# Editing a nanobody against a DUF2642 domain-containing protein

The target is a DUF2642 domain-containing protein: MMSEEELDGYRQSGEKVRVVRDGIRENDVRGIVIAWDDEHVLIRRPNRNVAKLSRSYIIQPSKDPRIDPLESSQPLESDQE

The starting nanobody, numbered sequentially along its chain: EVQLVESGGGLVQPGGSLTLSCAASGSILGIFFMAWYRQAPGKKRELVAGILRDGLTWYMDSVKGRFTISRDNAKNSVYLQMNSLRAEDTAVYYCAALKSSGGVSYYWGQGTLVTVSS

In silico complex, binder last:
Amino acid sequence: MMSEEELDGYRQSGEKVRVVRDGIRENDVRGIVIAWDDEHVLIRRPNRNVAKLSRSYIIQPSKDPRIDPLESSQPLESDQE
Amino acid sequence: EVQLVESGGGLVQPGGSLTLSCAASGSILGIFFMAWYRQAPGKKRELVAGILRDGLTWYMDSVKGRFTISRDNAKNSVYLQMNSLRAEDTAVYYCAALKSSGGVSYYWGQGTLVTVSS
Repeated sequence: MMSEEELDGYRQSGEKVRVVRDGIRENDVRGIVIAWDDEHVLIRRPNRNVAKLSRSYIIQPSKDPRIDPLESSQPLESDQE
Repeated sequence: EVQLVESGGGLVQPGGSLTLSCAASGSILGIFFMAWYRQAPGKKRELVAGILRDGLTWYMDSVKGRFTISRDNAKNSVYLQMNSLRAEDTAVYYCAALKSSGGVSYYWGQGTLVTVSS
């Protein structure tokens, strides 16, 4: 789970993040960090909607290469045809 | 350095209404995000409603349509109008503020107790 210091870094900078929920790129959520509580984070999307997401998801800079949550632990996924 | 003082909590019957107020010790125009959190005994603190400096609001699903957050910049205050109250809304409600910069994460009020009971 991402620390409060890391979340506050994103909030203060306004840097766009990518929240990776699963192995499906279309399920990613992008935006800026607004606030959080003990279990969830609020992300403001470009269309002015706000999403509440689990803090257990991968949150990374949107400009960085996507981290696949299943890549290191799911070899069968890489072999799917 | 922002000081926050909540008021308006109390005992109310199911279906009733309360208005919570949060007075800030200075201008709230520079505050990025104002919010109400709540914590019931034995539960984690949860974000109930928030309002951004540009006026965008957000509500947790279980209170949407029943609760309304608003701000009054002239009075340096934020309000939570709570209607159609239910037993599950029983909690200590905290006002919180996040400044646009400065390194300190949140400023918190002392909390105000809301009890919804027959």

Every structure and outcome here is computed, and none has been confirmed by experiment.

Mutant 1. Does F32M reduce the binder's predicted affinity for the target? Result: Yes, it is predicted to reduce it. In the starting design, our first incumbent, Phe32 of the CDR1 loop rests against the target's Arg11 and Ile34. With methionine there, the binder cannot be placed reliably. A flat, rigid ring may suit these two side chains better than a flexible chain does.

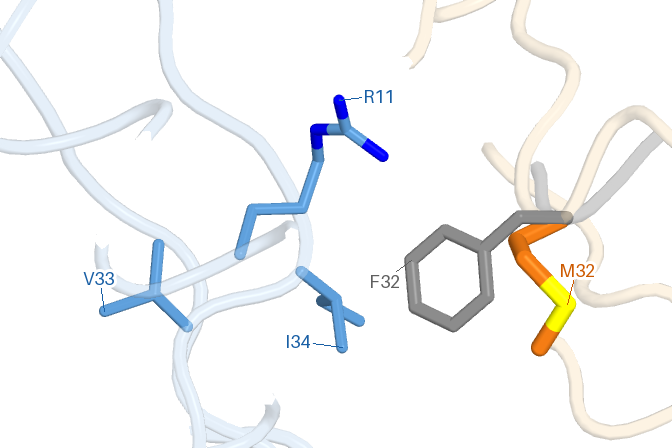
F32M beside target Arg11, Val33 and Ile34, with the old side chain in gray, the new one in orange and target residues in blue. Dashes in these pictures mark polar contacts in a single prediction; the discussion ignores those that don't recur across predictions.

Mutant 2. Can you tell whether F33I/D54S improves the computed affinity? Result: No, computed affinity drops. The incumbent's Phe33, in CDR1, covers target Ala35, while its Asp54, in CDR2, forms a salt bridge with target Arg44. The mutant gives up both a ring and a negative charge, and its binding position is uncertain. Either loss could be responsible.

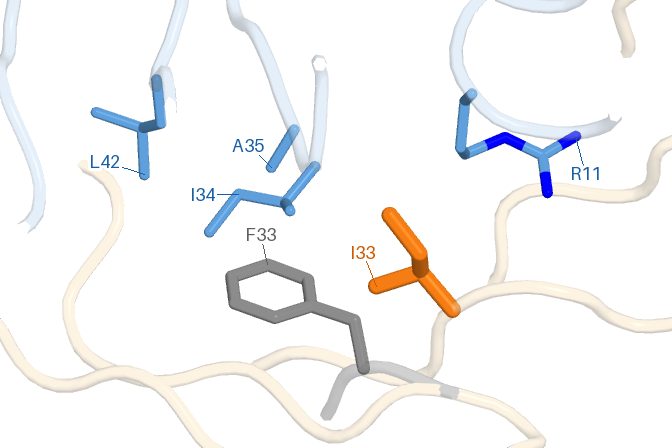
The F33I edit, with target Arg11, Ile34, Ala35 and Leu42.

Mutant 3. Does D54R/S100R weaken modelled binding? Result: Yes, in the model it does. The first edit puts a positive charge where the binder paired with target Arg44. The second adds another in CDR3, where Ser100 grazes target Arg11 and Gln12. Repulsion from the target's arginines is plausible, but no dependable structure emerges to show it at either site.

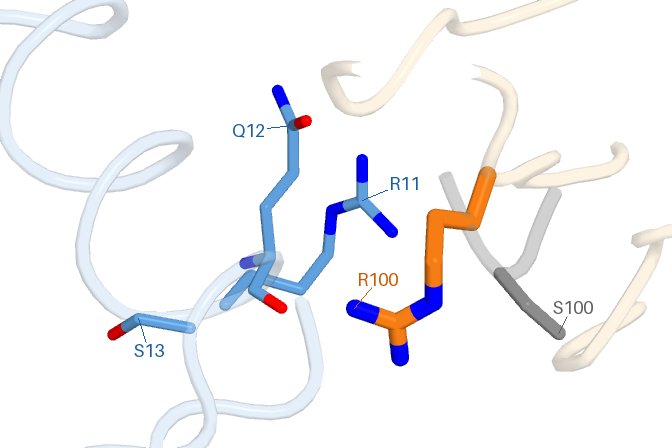
S100R laid onto the incumbent's pose, near target Arg11, Gln12 and Ser13.

Mutant 4. Does S100L bring about stronger predicted binding than the incumbent's? Result: No, predicted binding is about the same, and the incumbent stays. Like the serine, leucine only brushes the target helix around Arg11 and Gln12. The binder shifts: among other changes, its Val104 picks up target Trp36 while its Phe32 leaves target Ile34. The gains and losses appear to cancel.

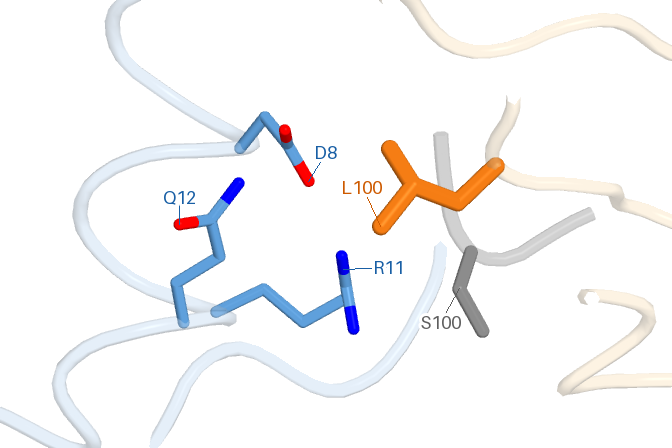
S100L near target Asp8, Arg11 and Gln12, with the old binder laid onto the new pose.

Mutant 5. Is the G103H/V104D mutant expected to gain or lose affinity? Result: It is expected to lose affinity. Both CDR3 residues make only glancing contact in the incumbent, Gly103 with target Asp8 and Gln12, and Val104 with target Arg11. The mutant's placement is unreliable, and such light contacts do not explain why. The loop's own shape may be disturbed.

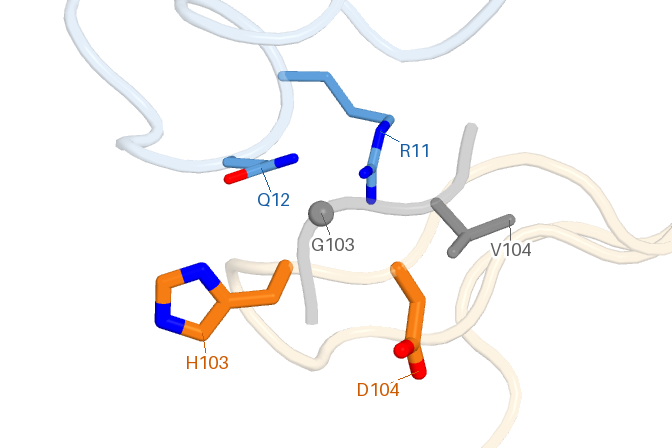
G103H and V104D, shown with target Arg11 and Gln12.

Mutant 6. Does L98R/Y106R lower the binder's modelled affinity? Result: Yes, modelled affinity is lower. In the incumbent's CDR3, Leu98 lies against target Arg11, and Tyr106 leans on target Trp36 and hydrogen-bonds to its backbone. The mutant yields no trustworthy complex. An arginine at binder position 98 might repel Arg11, though the pair cannot tell us what either edit does alone.

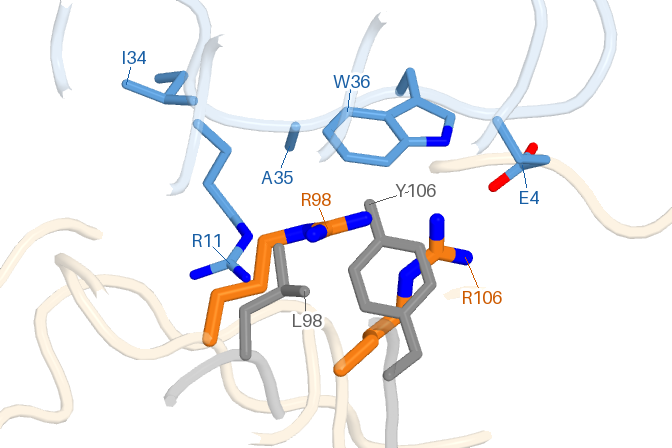
L98R and Y106R among target Glu4, Arg11, Ile34, Ala35 and Trp36.

Mutant 7. Is G102L predicted to weaken binding? Result: Yes, weaker binding is predicted. Gly102 in CDR3 only skims target Gln12, so there is little contact to lose, yet the leucine version cannot be positioned with confidence. Glycine allows backbone angles that other residues disfavor, and the loop may need that freedom here.

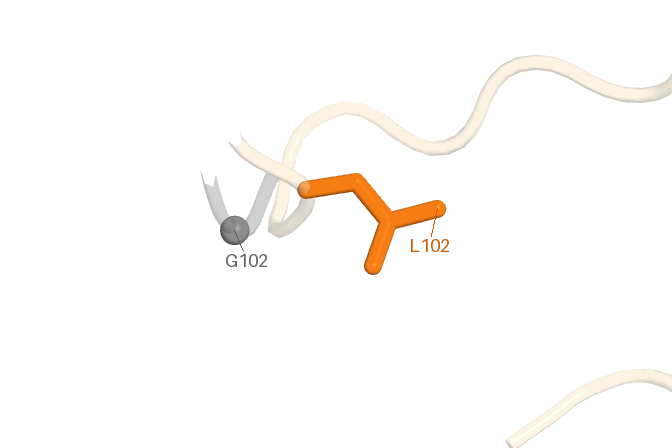
G102L, with no target residue close enough to be drawn.

Mutant 8. Does S101M give stronger computed binding than the incumbent? Result: No, computed binding weakens. Ser101, also in CDR3, sits at the fringe of the interface by target Gln12, and the mutant's arrangement is unresolved. The contacts offer no explanation, though a small polar residue may suit this edge better than a long hydrophobic one.

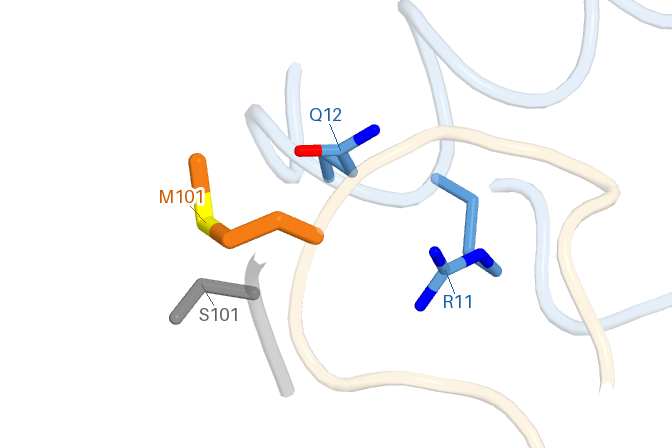
S101M laid onto the incumbent's pose, beside target Arg11 and Gln12.

Mutant 9. Does the F33Y/G103D mutant gain or lose predicted affinity? Result: It loses predicted affinity. F33Y adds a hydroxyl to the ring that covers target Ala35, and G103D puts an acid near target Asp8. Burying a polar group and bringing like charges together can both be costly, but without a reliable structure neither can be singled out.

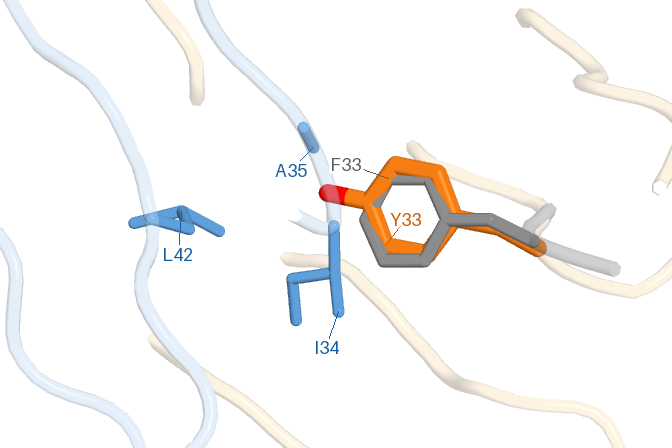
The F33Y edit, with target Ile34, Ala35 and Leu42.

Mutant 10. Does L56E reduce the expected affinity for the target? Result: Yes, expected affinity falls. Leu56 in CDR2 lies against target Arg44, so glutamate would seem to offer a salt bridge. Yet no convincing complex forms in the model. Opposite charges also need suitable geometry, and glutamate's length may leave its charge poorly placed while the leucine's packing is given up.

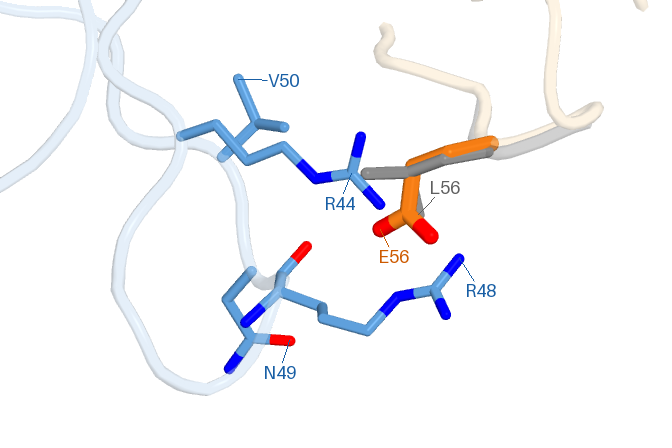
L56E beside target Arg44, Arg48, Asn49 and Val50.

Mutant 11. Would you say F33Y/L52R improves the binder's modelled affinity? Result: No, modelled affinity drops. The incumbent's Leu52, in CDR2, touches target Ile34 and Arg44, close to where its Phe33 meets target Ala35. Both edits make this patch more polar, and one sets a positive charge near Arg44. That could account for the drop, although the mutant's own contacts are uncertain.

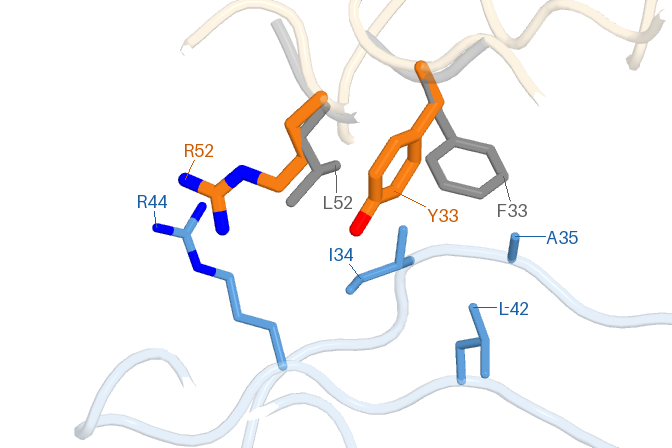
F33Y and L52R laid onto the incumbent's pose, with target Ile34, Ala35, Leu42 and Arg44.

Mutant 12. Does L98E/G102Q weaken computed binding? Result: Yes, computed binding is weaker. Glutamate could in principle pair with target Arg11, which the binder's Leu98 touches, but no well-defined complex supports this. Mutants with either charge at position 98 have now fared worse, suggesting a need for hydrophobic packing. However, losing the binder's Gly102, near target Gln12, could explain this outcome too.

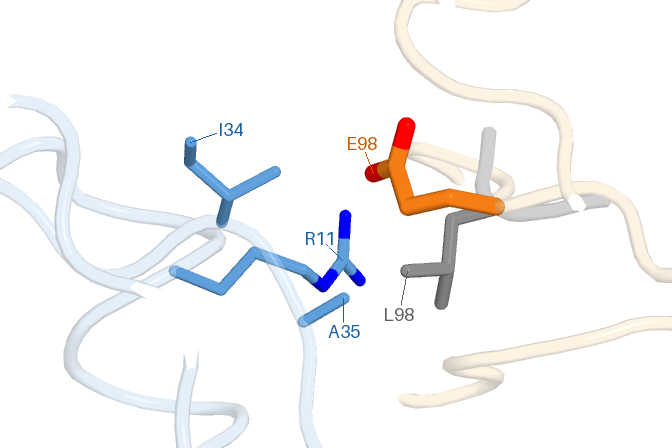
L98E laid onto the incumbent's pose, with target Arg11, Ile34 and Ala35.

Mutant 13. Does G103T lead to stronger modelled binding than the incumbent's? Result: No, modelled binding roughly matches, and the edit is not kept. The glycine has faint contact with target Asp8 and Gln12, and threonine has no consistent partner at all. This CDR3 position apparently tolerates a small side chain without profiting from it.

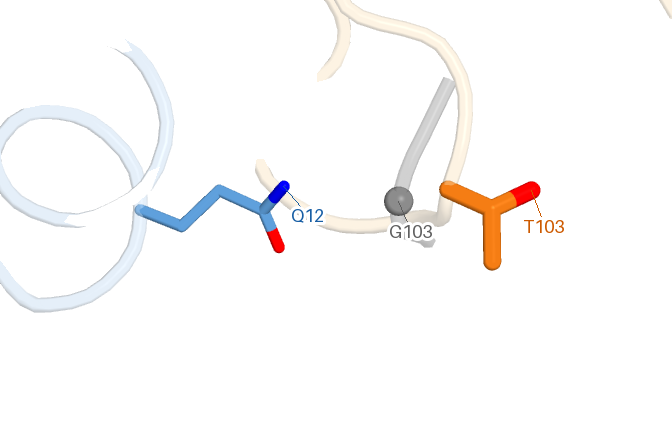
G103T, shown with target Gln12.

Mutant 14. Does the F33M mutant gain or lose computed affinity? Result: It loses computed affinity. Methionine keeps this CDR1 position hydrophobic but removes the ring over target Ala35, and the binder no longer settles into a clear position. As at neighboring position 32, shape seems to count along with hydrophobicity.

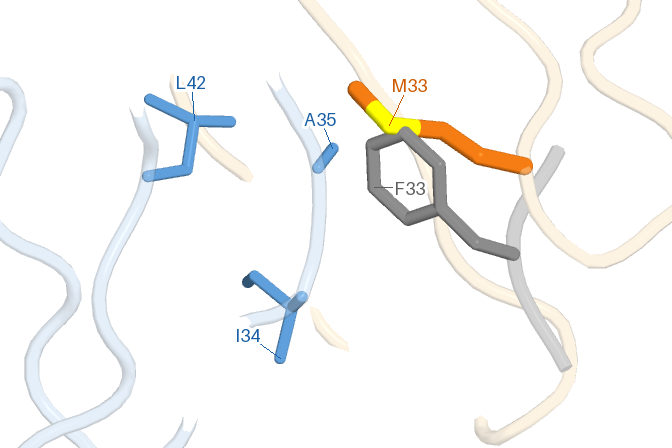
F33M beside target Ile34, Ala35 and Leu42.

Mutant 15. Does L56D/Y106I reduce the binder's predicted affinity? Result: No, it raises predicted affinity greatly, and this mutant becomes the incumbent. Asp56 keeps the leucine's contact with target Arg44 and adds a salt bridge to it. Ile106 gives up the tyrosine's hold on target Trp36 and finds no steady replacement. The binder also shifts: its Phe32 trades target Ile34 for Trp36, its Phe33 reaches target Leu42, its Tyr37 moves a hydrogen bond from the Trp36 backbone to target Asp37, and its Lys44 leaves target Asp38. The salt bridge is a plausible source of the gain, with the shorter aspartate perhaps fitting where glutamate does not, but neither edit is tested alone.

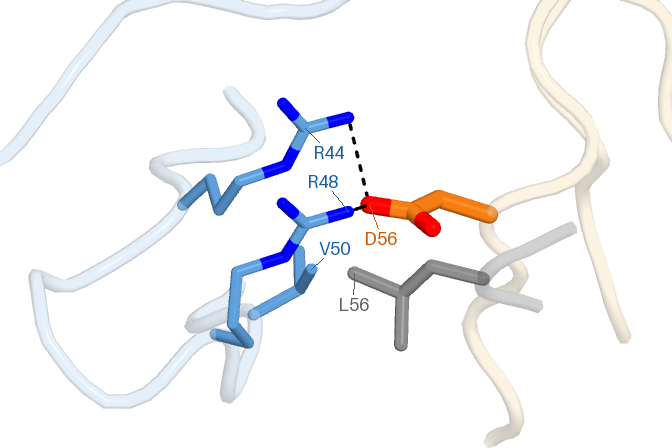
The L56D edit, with target Arg44, Arg48 and Val50.

Mutant 16. Can you tell whether I106R improves the expected affinity? Result: Yes, expected affinity improves, and the edit joins Asp56 in a new incumbent. Where isoleucine has no stable partner, Arg106 lies against target Trp36, hydrogen-bonds to its backbone and forms a salt bridge with target Glu4. The binder shifts again, reversing the contact changes at its positions 32, 33, 37 and 44. Arginine's long stem and charged tip seem to do the tyrosine's job while also reaching an acid. This points suspicion at L98R in mutant 6, although that mutant also lacks Asp56.

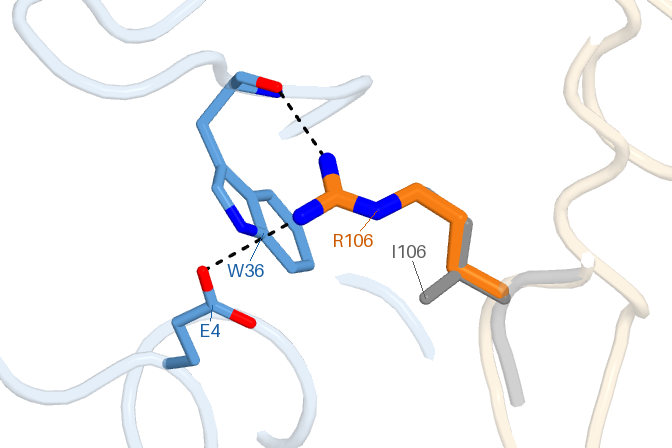
I106R with target Glu4 and Trp36, the old binder laid onto the new pose.

Mutant 17. Does F32R/D56Q weaken predicted binding? Result: Yes, predicted binding is far weaker, and the incumbent stays. In the incumbent, Asp56 forms salt bridges with both target Arg44 and Arg48, which neutral glutamine cannot do. F32R meanwhile replaces the ring against target Arg11 and Ile34 with a positive charge. The mutant has no credible binding position, and both edits may contribute.

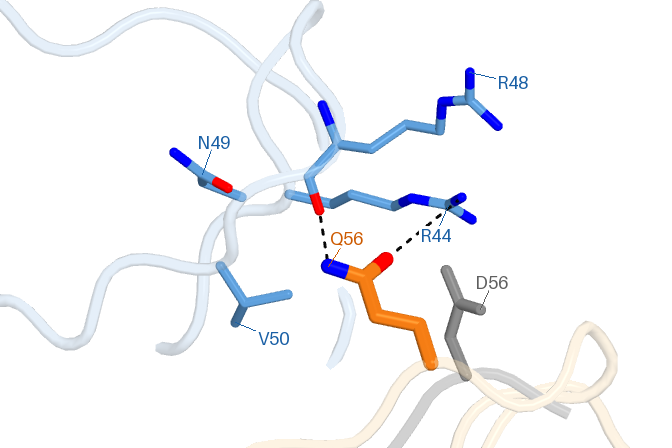
The D56Q edit, with target Arg44, Arg48, Asn49 and Val50.

The best design overall is mutant 16, which carries L56D/Y106R relative to the start. Its interface is modelled with confidence, and it is predicted to bind far better than the starting nanobody.

Its sequence is: EVQLVESGGGLVQPGGSLTLSCAASGSILGIFFMAWYRQAPGKKRELVAGILRDGDTWYMDSVKGRFTISRDNAKNSVYLQMNSLRAEDTAVYYCAALKSSGGVSRYWGQGTLVTVSS

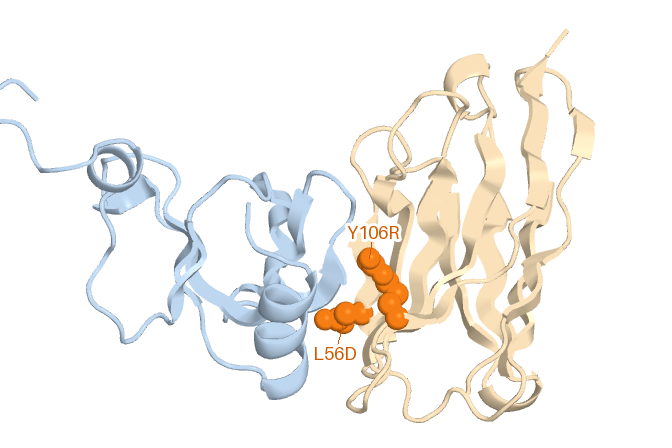
The whole final complex, with the target in pale blue, the binder in pale orange and the side chains that differ from the start as orange spheres.

What does this target want from a binder? The predictions favor matching charges at two sites. Aspartates at binder positions 54 and 56 pair with target Arg44 and Arg48, while arginine at binder position 106 reaches target Glu4 and also holds Trp36.

They also favor aromatic and hydrophobic side chains over the target's strands and Arg11. The binder's Phe32, Phe33, Leu52 and Leu98 together cover target Arg11, Ile34 and Ala35, and single edits support keeping both phenylalanines. The binder's Trp58 rests on target Leu42, Val50 and Lys52, and its framework residues Tyr37, Lys44, Arg45 and Leu47 hold the target stretch from Trp36 to Glu39, partly through backbone hydrogen bonds. Trp58 and these framework positions are never edited, so the case for them rests on modelled contacts alone.

The predictions argue against methionine in place of either phenylalanine, glutamate at binder position 56, and large hydrophobic residues at 101 or 102. In the best design, the backbone of Gly102 hydrogen-bonds to target Gln12. On the less certain evidence of paired edits, they also disfavor positive charges facing the target's arginines, at binder positions 32, 52, 54 and 98. Leucine at 100 and threonine at 103 are tolerated, but bring no predicted gain.